Engineer: The target is a syntaxin-like protein-domain-containing protein from Syncephalis pseudoplumigaleata: MSFYDLEAGLSAGASTPANALRSGLQSHDPAYTELISRIQTRVLTSNSNNTRIQRLIQRLGTHNDSPKNHDELHTLLEETHKLVCDTMADIKRLGSFPGKTPQEMKARKVEQQRLSRDYQMVIDKFKGAQQFAAERLQTLKIRAEAQHKLNANIRLQQVMENDITFNESMIQQRDE

The starting nanobody is: EVQLVESGGGLVQAGGSLRLSCVASGITIRNLWMAWYRQPPGNERDWVATITPGGTGYADSVKGRFTVSRDNAKNTLYLQMNSLEPEDTATYYCWDNDNDIWGQGTLVTVSS

Predicted structure:
């Protein structure tokens, strides 16, 4: 289930903890509402980042690849890692707003559990991307090092050939 | 199977203190969402305090006077009640949100 499907299903009258709270329970807790809104924003950003990461990964080792692409990928992975940690902390912080009635508390616990489960899908995608990027970049580094070694050997061969030609010409001049 | 047993209630003079205990059996309370409620004589059950892994919350009427806590090693939830007022007179109940289980209650009477 994608982030957009989750929000649409939750907002479209599905009995989400946030919607259940609006429909009959305490809807006048602005600190709770603010935290929910921040989590939703961070989930959106996390999904956008995952999509961008996949696009950057697809460029690795192709004609569209560049050092700028590698720098952008590294930065985005770091930013998304921090975002994931912060988002998990926010979801845990929902427990600071448990509600006042048994019905409210049950609904808020269900909401926390649903957000945790749905965000786990985002986390799993990110971890897969992290691992794949690390393996791909290591492979490219190994190939680049091997090519540099080959290029150095070709240059050395040409220097050797030039020296041989020079020595041969010097020998011929001496015999005249 | 799963039980919550409250204790520590009694008669206390206004301004006094009591500590209520809720011992859980059949479950581990460490990560549960748990709460204290109270039912004054002739009235409905009111929320008092909640504890979750993410924090604690208190009714306005008890904020600053009551503290909810838990001892995971003893599998026990506590309610420390200070500066007690006659309006705090009630039967106090421990509630486990995760399993929807209530204790039998412990009576607190605050004399004026």
């Amino acid at each position: 289930m994608s982030f957009y499907d989750l929000e649409a299903g939750l907002s479209a009258g599905a009995s989400t903890p946030a919607n259940a709270l609006r429909s009959g329970l305490q809807s006048h807790d602005p600190a709770y509402t603010e935290l929910i809104s921040r989590i939703q924003t961070r989930v959106l950003t996390s999904n956008s980042n995952n999509t961008r990461i996949q696009r950057l990964i697809q460029r690795l080792g192709t004609h569209n690849d560049s050092p700028k692409n590698h720098d952008e990928l590294h930065t985005l992975l770091e930013e998304t890692h921090k975002l994931v940690c912060d988002t998990m902390a926010d979801i845990k912080r929902l427990g600071s707003f448990p509600g006042k009635t048994p019905q409210e508390m049950k609904a808020r616990k269900v909401e926390q559990q649903r957000l945790s489960r749905d965000y786990q899908m985002v986390i799993d995608k990110f971890k897969g991307a992290q691992q794949f990027a690390a393996e791909r970049l290591q492979t490219l580094k190994i190939r680049a090092e091997a090519q540099h070694k080959l290029n150095a050997n070709i240059r050395l061969q040409q220097v050797m050939e030039n020296d041989i030609t020079f020595n041969e010409s010097m020998i011929q001049q001496r015999d005249e | 199977e799963v039980q919550l047993v409250e204790s520590g209630g009694g008669l206390v003079q206004a301004g006094g203190s009591l500590r209520l205990s809720c011992v859980a059996s059949g479950i581990t309370i460490r990560n549960l969402w748990m709460a204290w409620y109270r039912q004054p004589p002739g009235n409905e059950r009111d929320w008092v305090a909640t504890i979750t892994p993410g924090g604690t919350g208190y009714a306005d009427s008890v904020k600053g006077r009551f503290t909810v806590s838990r001892d995971n090693a003893k599998n026990t939830l506590y309610l420390q009640m200070n500066s007690l007022e006659p309006e705090d007179t009630a039967t106090y109940y421990c509630w486990d949100n995760d399993n929807d289980i209530w204790g039998q209650g412990t009576l607190v009477t605050v004399s004026s």

Analyst: All structures and binding effects here are computed, so experimental measurements could tell a different story.

Engineer: Numbering each chain sequentially, the first trial is D98P in the binder's CDR3, where D98 forms a salt bridge with target K109. What happens?

Analyst: The variant is far less likely to bind, by the model, and has no reliable pose. Proline removes the charge pairing and restricts the backbone, and either could be responsible.

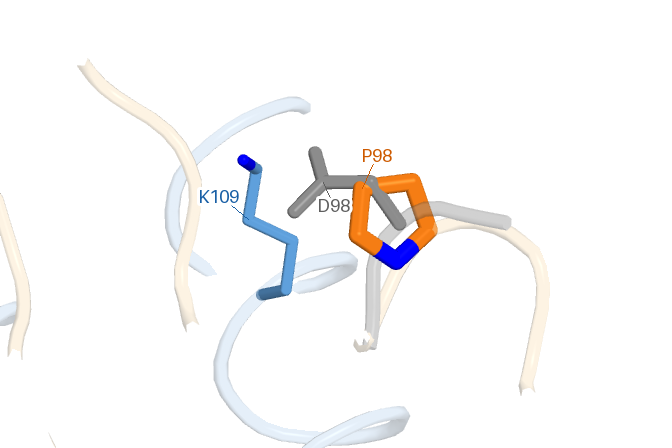
D98P is overlaid on the earlier pose near target K109, with the old side chain gray, the new one orange and target residues blue. Dashes in these pictures mark polar contacts in a single prediction; the text counts only contacts that most of the models share.

Engineer: Binder D100, also in CDR3, lies against target K106 and forms a salt bridge with it. What about D100W?

Analyst: It performs about the same in silico, so the starting design remains the baseline. W100 contacts target P102 and K106. Binder N97 gains a hydrogen bond to the target's M105 backbone, while binder W95 loses contact with K106. The gains may simply offset the losses, including the salt bridge.

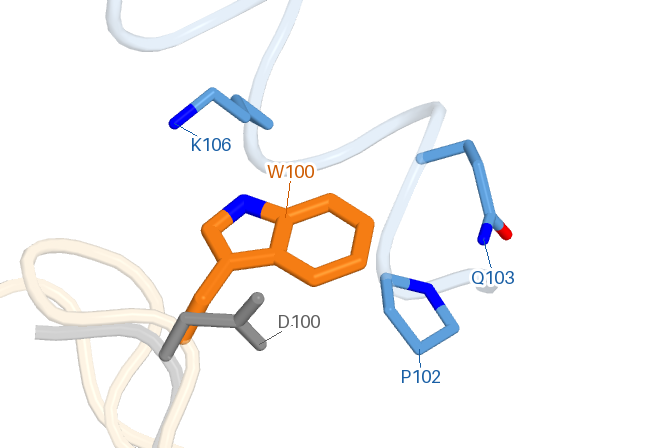
D100W is shown with target P102, Q103 and K106.

Engineer: In CDR2, binder G55 only grazes target G95 and S96. How does G55P fare?

Analyst: It underperforms badly in silico, with no dependable placement on the target. Proline's ring may force a backbone shape this loop cannot accommodate.

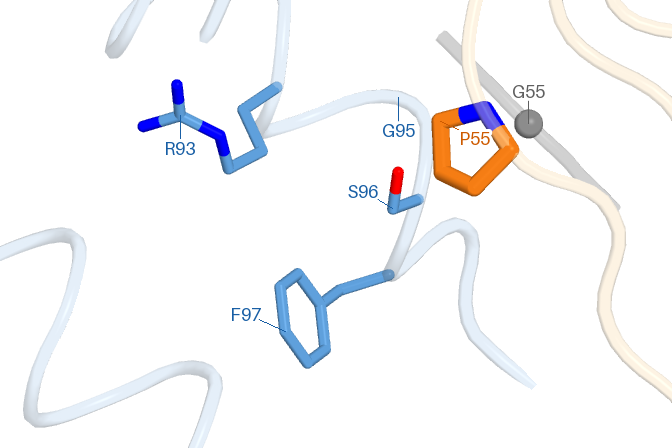
G55P is laid onto the earlier pose beside target R93, G95, S96 and F97.

Engineer: Binder T50 in CDR2 rests against target P98 and M105. What does T50N do?

Analyst: That variant is expected to be a stronger binder and becomes the baseline. N50 touches the same residues, so the contacts don't explain the gain.

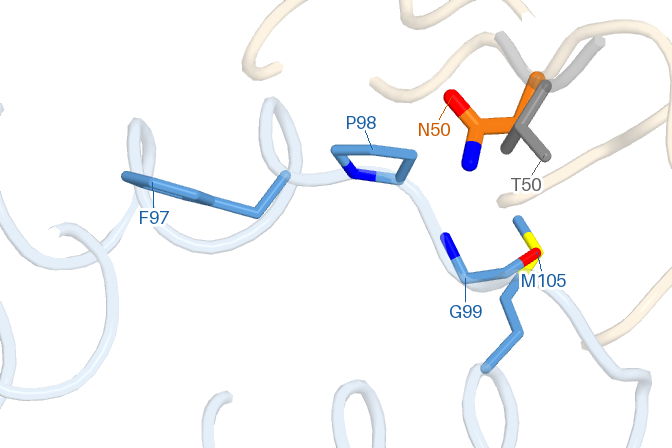
T50N appears with target F97, P98, G99 and M105.

Engineer: Binder P53, in the same loop, just brushes target K92. And P53F?

Analyst: It is less likely to bind than the baseline, by the model. F53 reaches target K92 and F166, and binder N50 gains a hydrogen bond to the target's G99 backbone. Binder T52 shifts its packing from target G95 to P98, and binder W33 loses target Q112. Proline's hold on the loop's shape may be worth more than the added contacts.

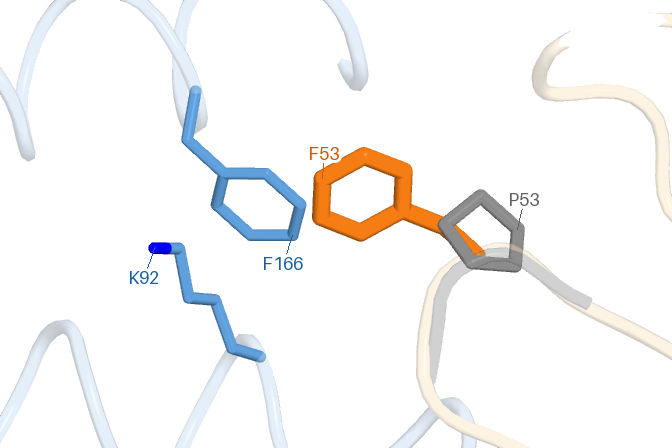
P53F is shown near target K92 and F166, with the old binder laid onto the new pose.

Engineer: What about P53Y, replacing that same proline at the edge of target K92?

Analyst: It also underperforms in silico, so P53 stays. Y53 lies against K92, but neither aromatic ring helps, which fits a structural role for proline.

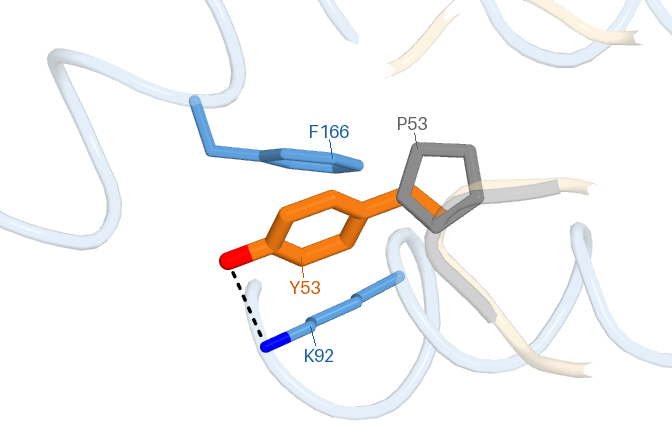
P53Y is shown near target K92 and F166, with the old binder laid onto the new pose.

Engineer: Back at binder G55, with its faint contact to target G95 and S96, how does G55D do?

Analyst: A much weaker binder is expected, and no trustworthy pose emerges. One possibility is that the carboxylate sits poorly near backbone carbonyls at the end of the target helix.

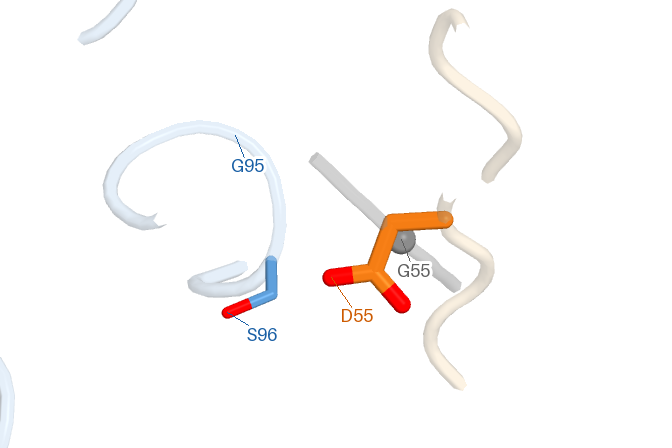
G55D appears beside target G95 and S96.

Engineer: And G55F, at that same lightly touching glycine?

Analyst: It outperforms the baseline in silico and is carried forward with T50N. F55 lies across target R93, G95 and S96. Binder T52 picks up target P98, and binder N97 gains a hydrogen bond to the target's K106 backbone, though binder W33 loses target Q112. An uncharged ring probably covers this surface without aspartate's charge or proline's backbone restriction.

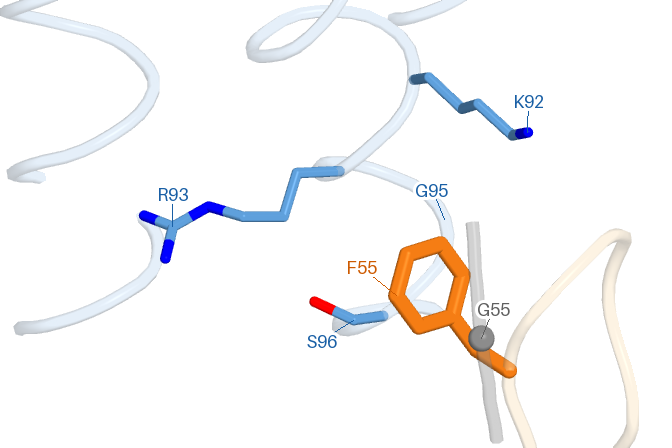
G55F is shown with target K92, R93, G95 and S96.

Engineer: Binder D100 still pairs with target K106. What follows from D100R?

Analyst: By the model, binding becomes far less likely, with no credible pose. Reversing the charge plausibly turns attraction to the lysine into repulsion.

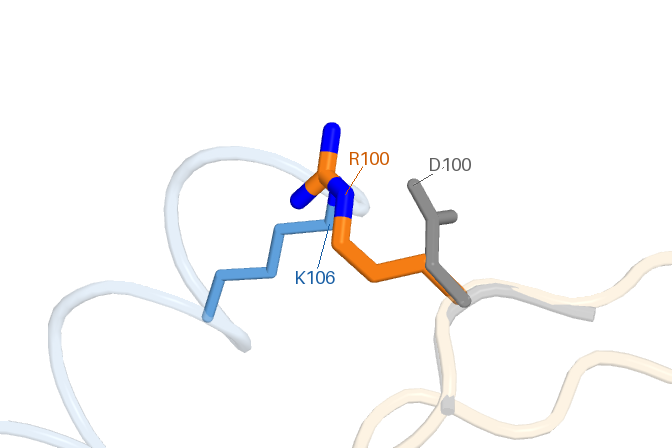
D100R is overlaid on the earlier pose next to target K106.

Engineer: How about D100K, at the same salt bridge to target K106?

Analyst: It too underperforms heavily in silico and cannot be placed reliably. Since neutral tryptophan is tolerated in the starting design, adding positive charge seems more harmful than losing the salt bridge.

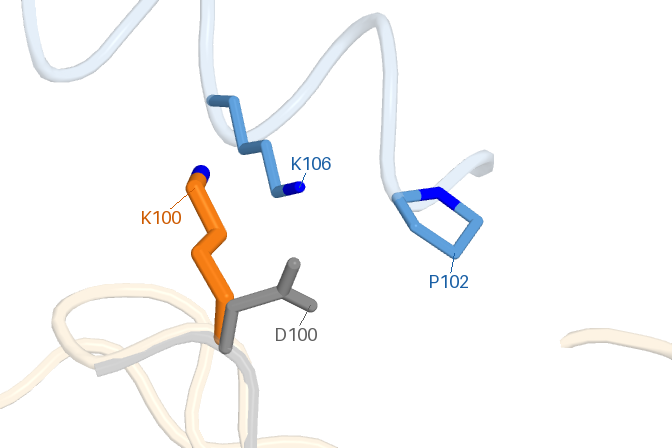
D100K is overlaid on the earlier pose near target P102 and K106.

Engineer: Binder G57 in CDR2 has no consistent target contact, while D100 pairs with target K106. What does G57N/D100N give?

Analyst: The pair is expected to make a stronger binder, and both replacements join the baseline. N57 hydrogen-bonds to the target's S96 backbone, N100 only skims K106, and binder N50 picks up contact with target M105. The new hydrogen bond may outweigh the lost salt bridge, but neither replacement appears alone, so neither can take the credit.

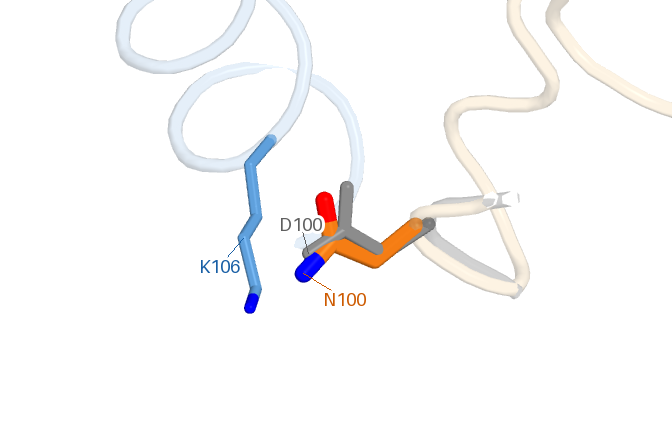
D100N is shown beside target K106.

Engineer: Binder N50 now touches target P98 and M105 and hydrogen-bonds to the G99 backbone. What about N50L?

Analyst: This variant is much less likely to bind, by the model, and its pose is unresolved. Leucine is similar in size but its side chain cannot hydrogen-bond. With asparagine also ahead of threonine, the position seems to favor a polar group that reaches the target backbone.

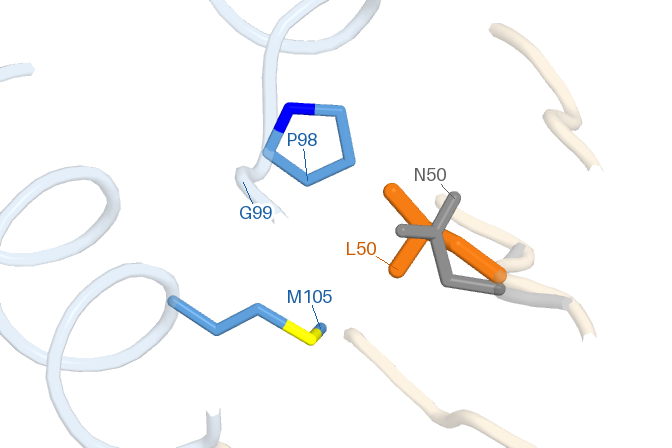
N50L is laid onto the earlier pose with target P98, G99 and M105.

Engineer: Binder W95 in CDR3 sits against target P102 and M105. How does W95F compare?

Analyst: Predicted binding is essentially unchanged, and the baseline keeps W95. F95 retains P102 but loses M105, suggesting that a smaller aromatic ring is enough.

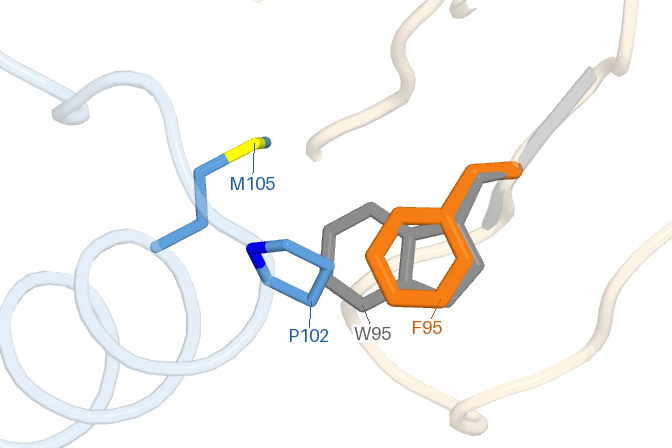
W95F appears with target P102 and M105.

Engineer: Binder N97 in CDR3 touches target M105 and K106 and hydrogen-bonds to the backbone of both. What if it changes along with W95, on P102 and M105, in W95F/N97L?

Analyst: The pair roughly matches the baseline in silico and is not kept. F95 touches P102, L97 lies against target M105, K106 and K109, and binder N50 loses M105. New packing may compensate for the missing hydrogen bonds in this combination.

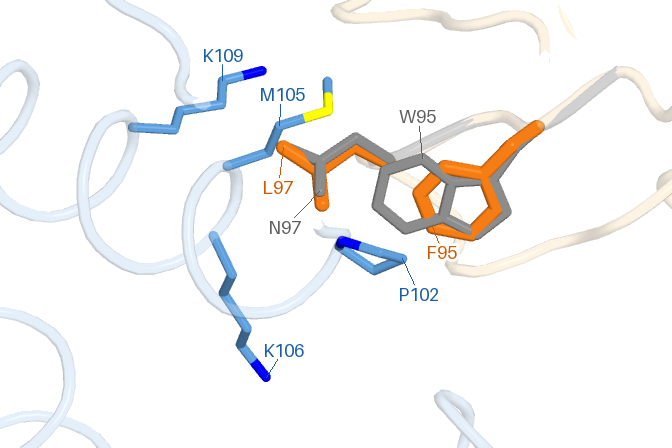
W95F/N97L is shown with target P102, M105, K106 and K109, the old binder laid onto the new pose.

Engineer: And N97L alone, replacing the asparagine bonded to target M105 and K106?

Analyst: It is expected to be a weaker binder. L97 again touches M105, K106 and K109, and binder N57 gains contact with target P98. Losing the hydrogen bonds is the likely cost, though the contacts don't show why that cost disappears alongside W95F.

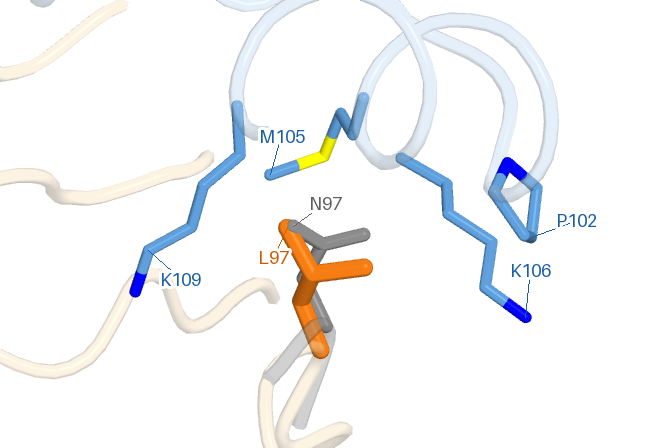
N97L appears with target P102, M105, K106 and K109.

Engineer: Which design comes out best overall?

Analyst: T50N/G55F/G57N/D100N far outperforms the starting design in silico, with moderate confidence in its predicted interface. Its sequence is: EVQLVESGGGLVQAGGSLRLSCVASGITIRNLWMAWYRQPPGNERDWVANITPGFTNYADSVKGRFTVSRDNAKNTLYLQMNSLEPEDTATYYCWDNDNNIWGQGTLVTVSS

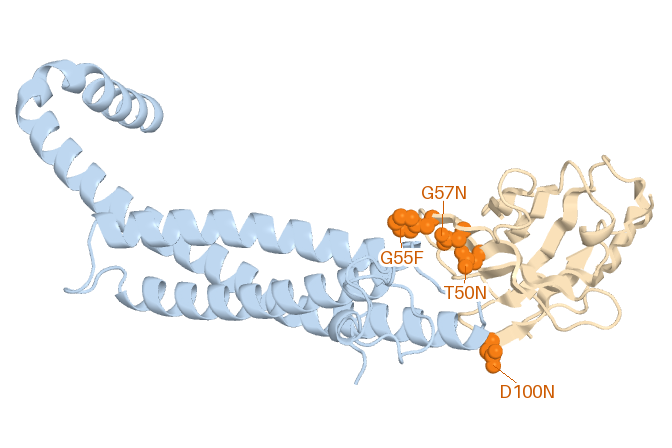
The whole final complex shows the target in pale blue and the binder in pale orange, with side chains that differ from the start as orange spheres.

Engineer: What does this target want from a binder?

Analyst: The predictions favor aromatic cover over the target's P98–T101 loop and its flanking helices. Binder W33 spans target G95, P98, M105, R108 and K109, while binder F55 covers R93, G95 and S96. Binder Y37, W102 and an aromatic at 95 meet target P102, and binder W47 lies on target K100. Of these, only positions 55 and 95 are varied, so the other roles rest on modelled contacts alone.

They also favor hydrogen bonds to the target backbone, from binder asparagines at 50, 97 and possibly 57, alongside Y37 and T52. Facing the target's lysines, they favor aspartate at binder 98 and a neutral or acidic residue at 100. In the binder, they argue against positive charge at 100, proline at 55 or 98, aspartate at 55, aromatic rings in place of P53, and leucine at 50 or on its own at 97.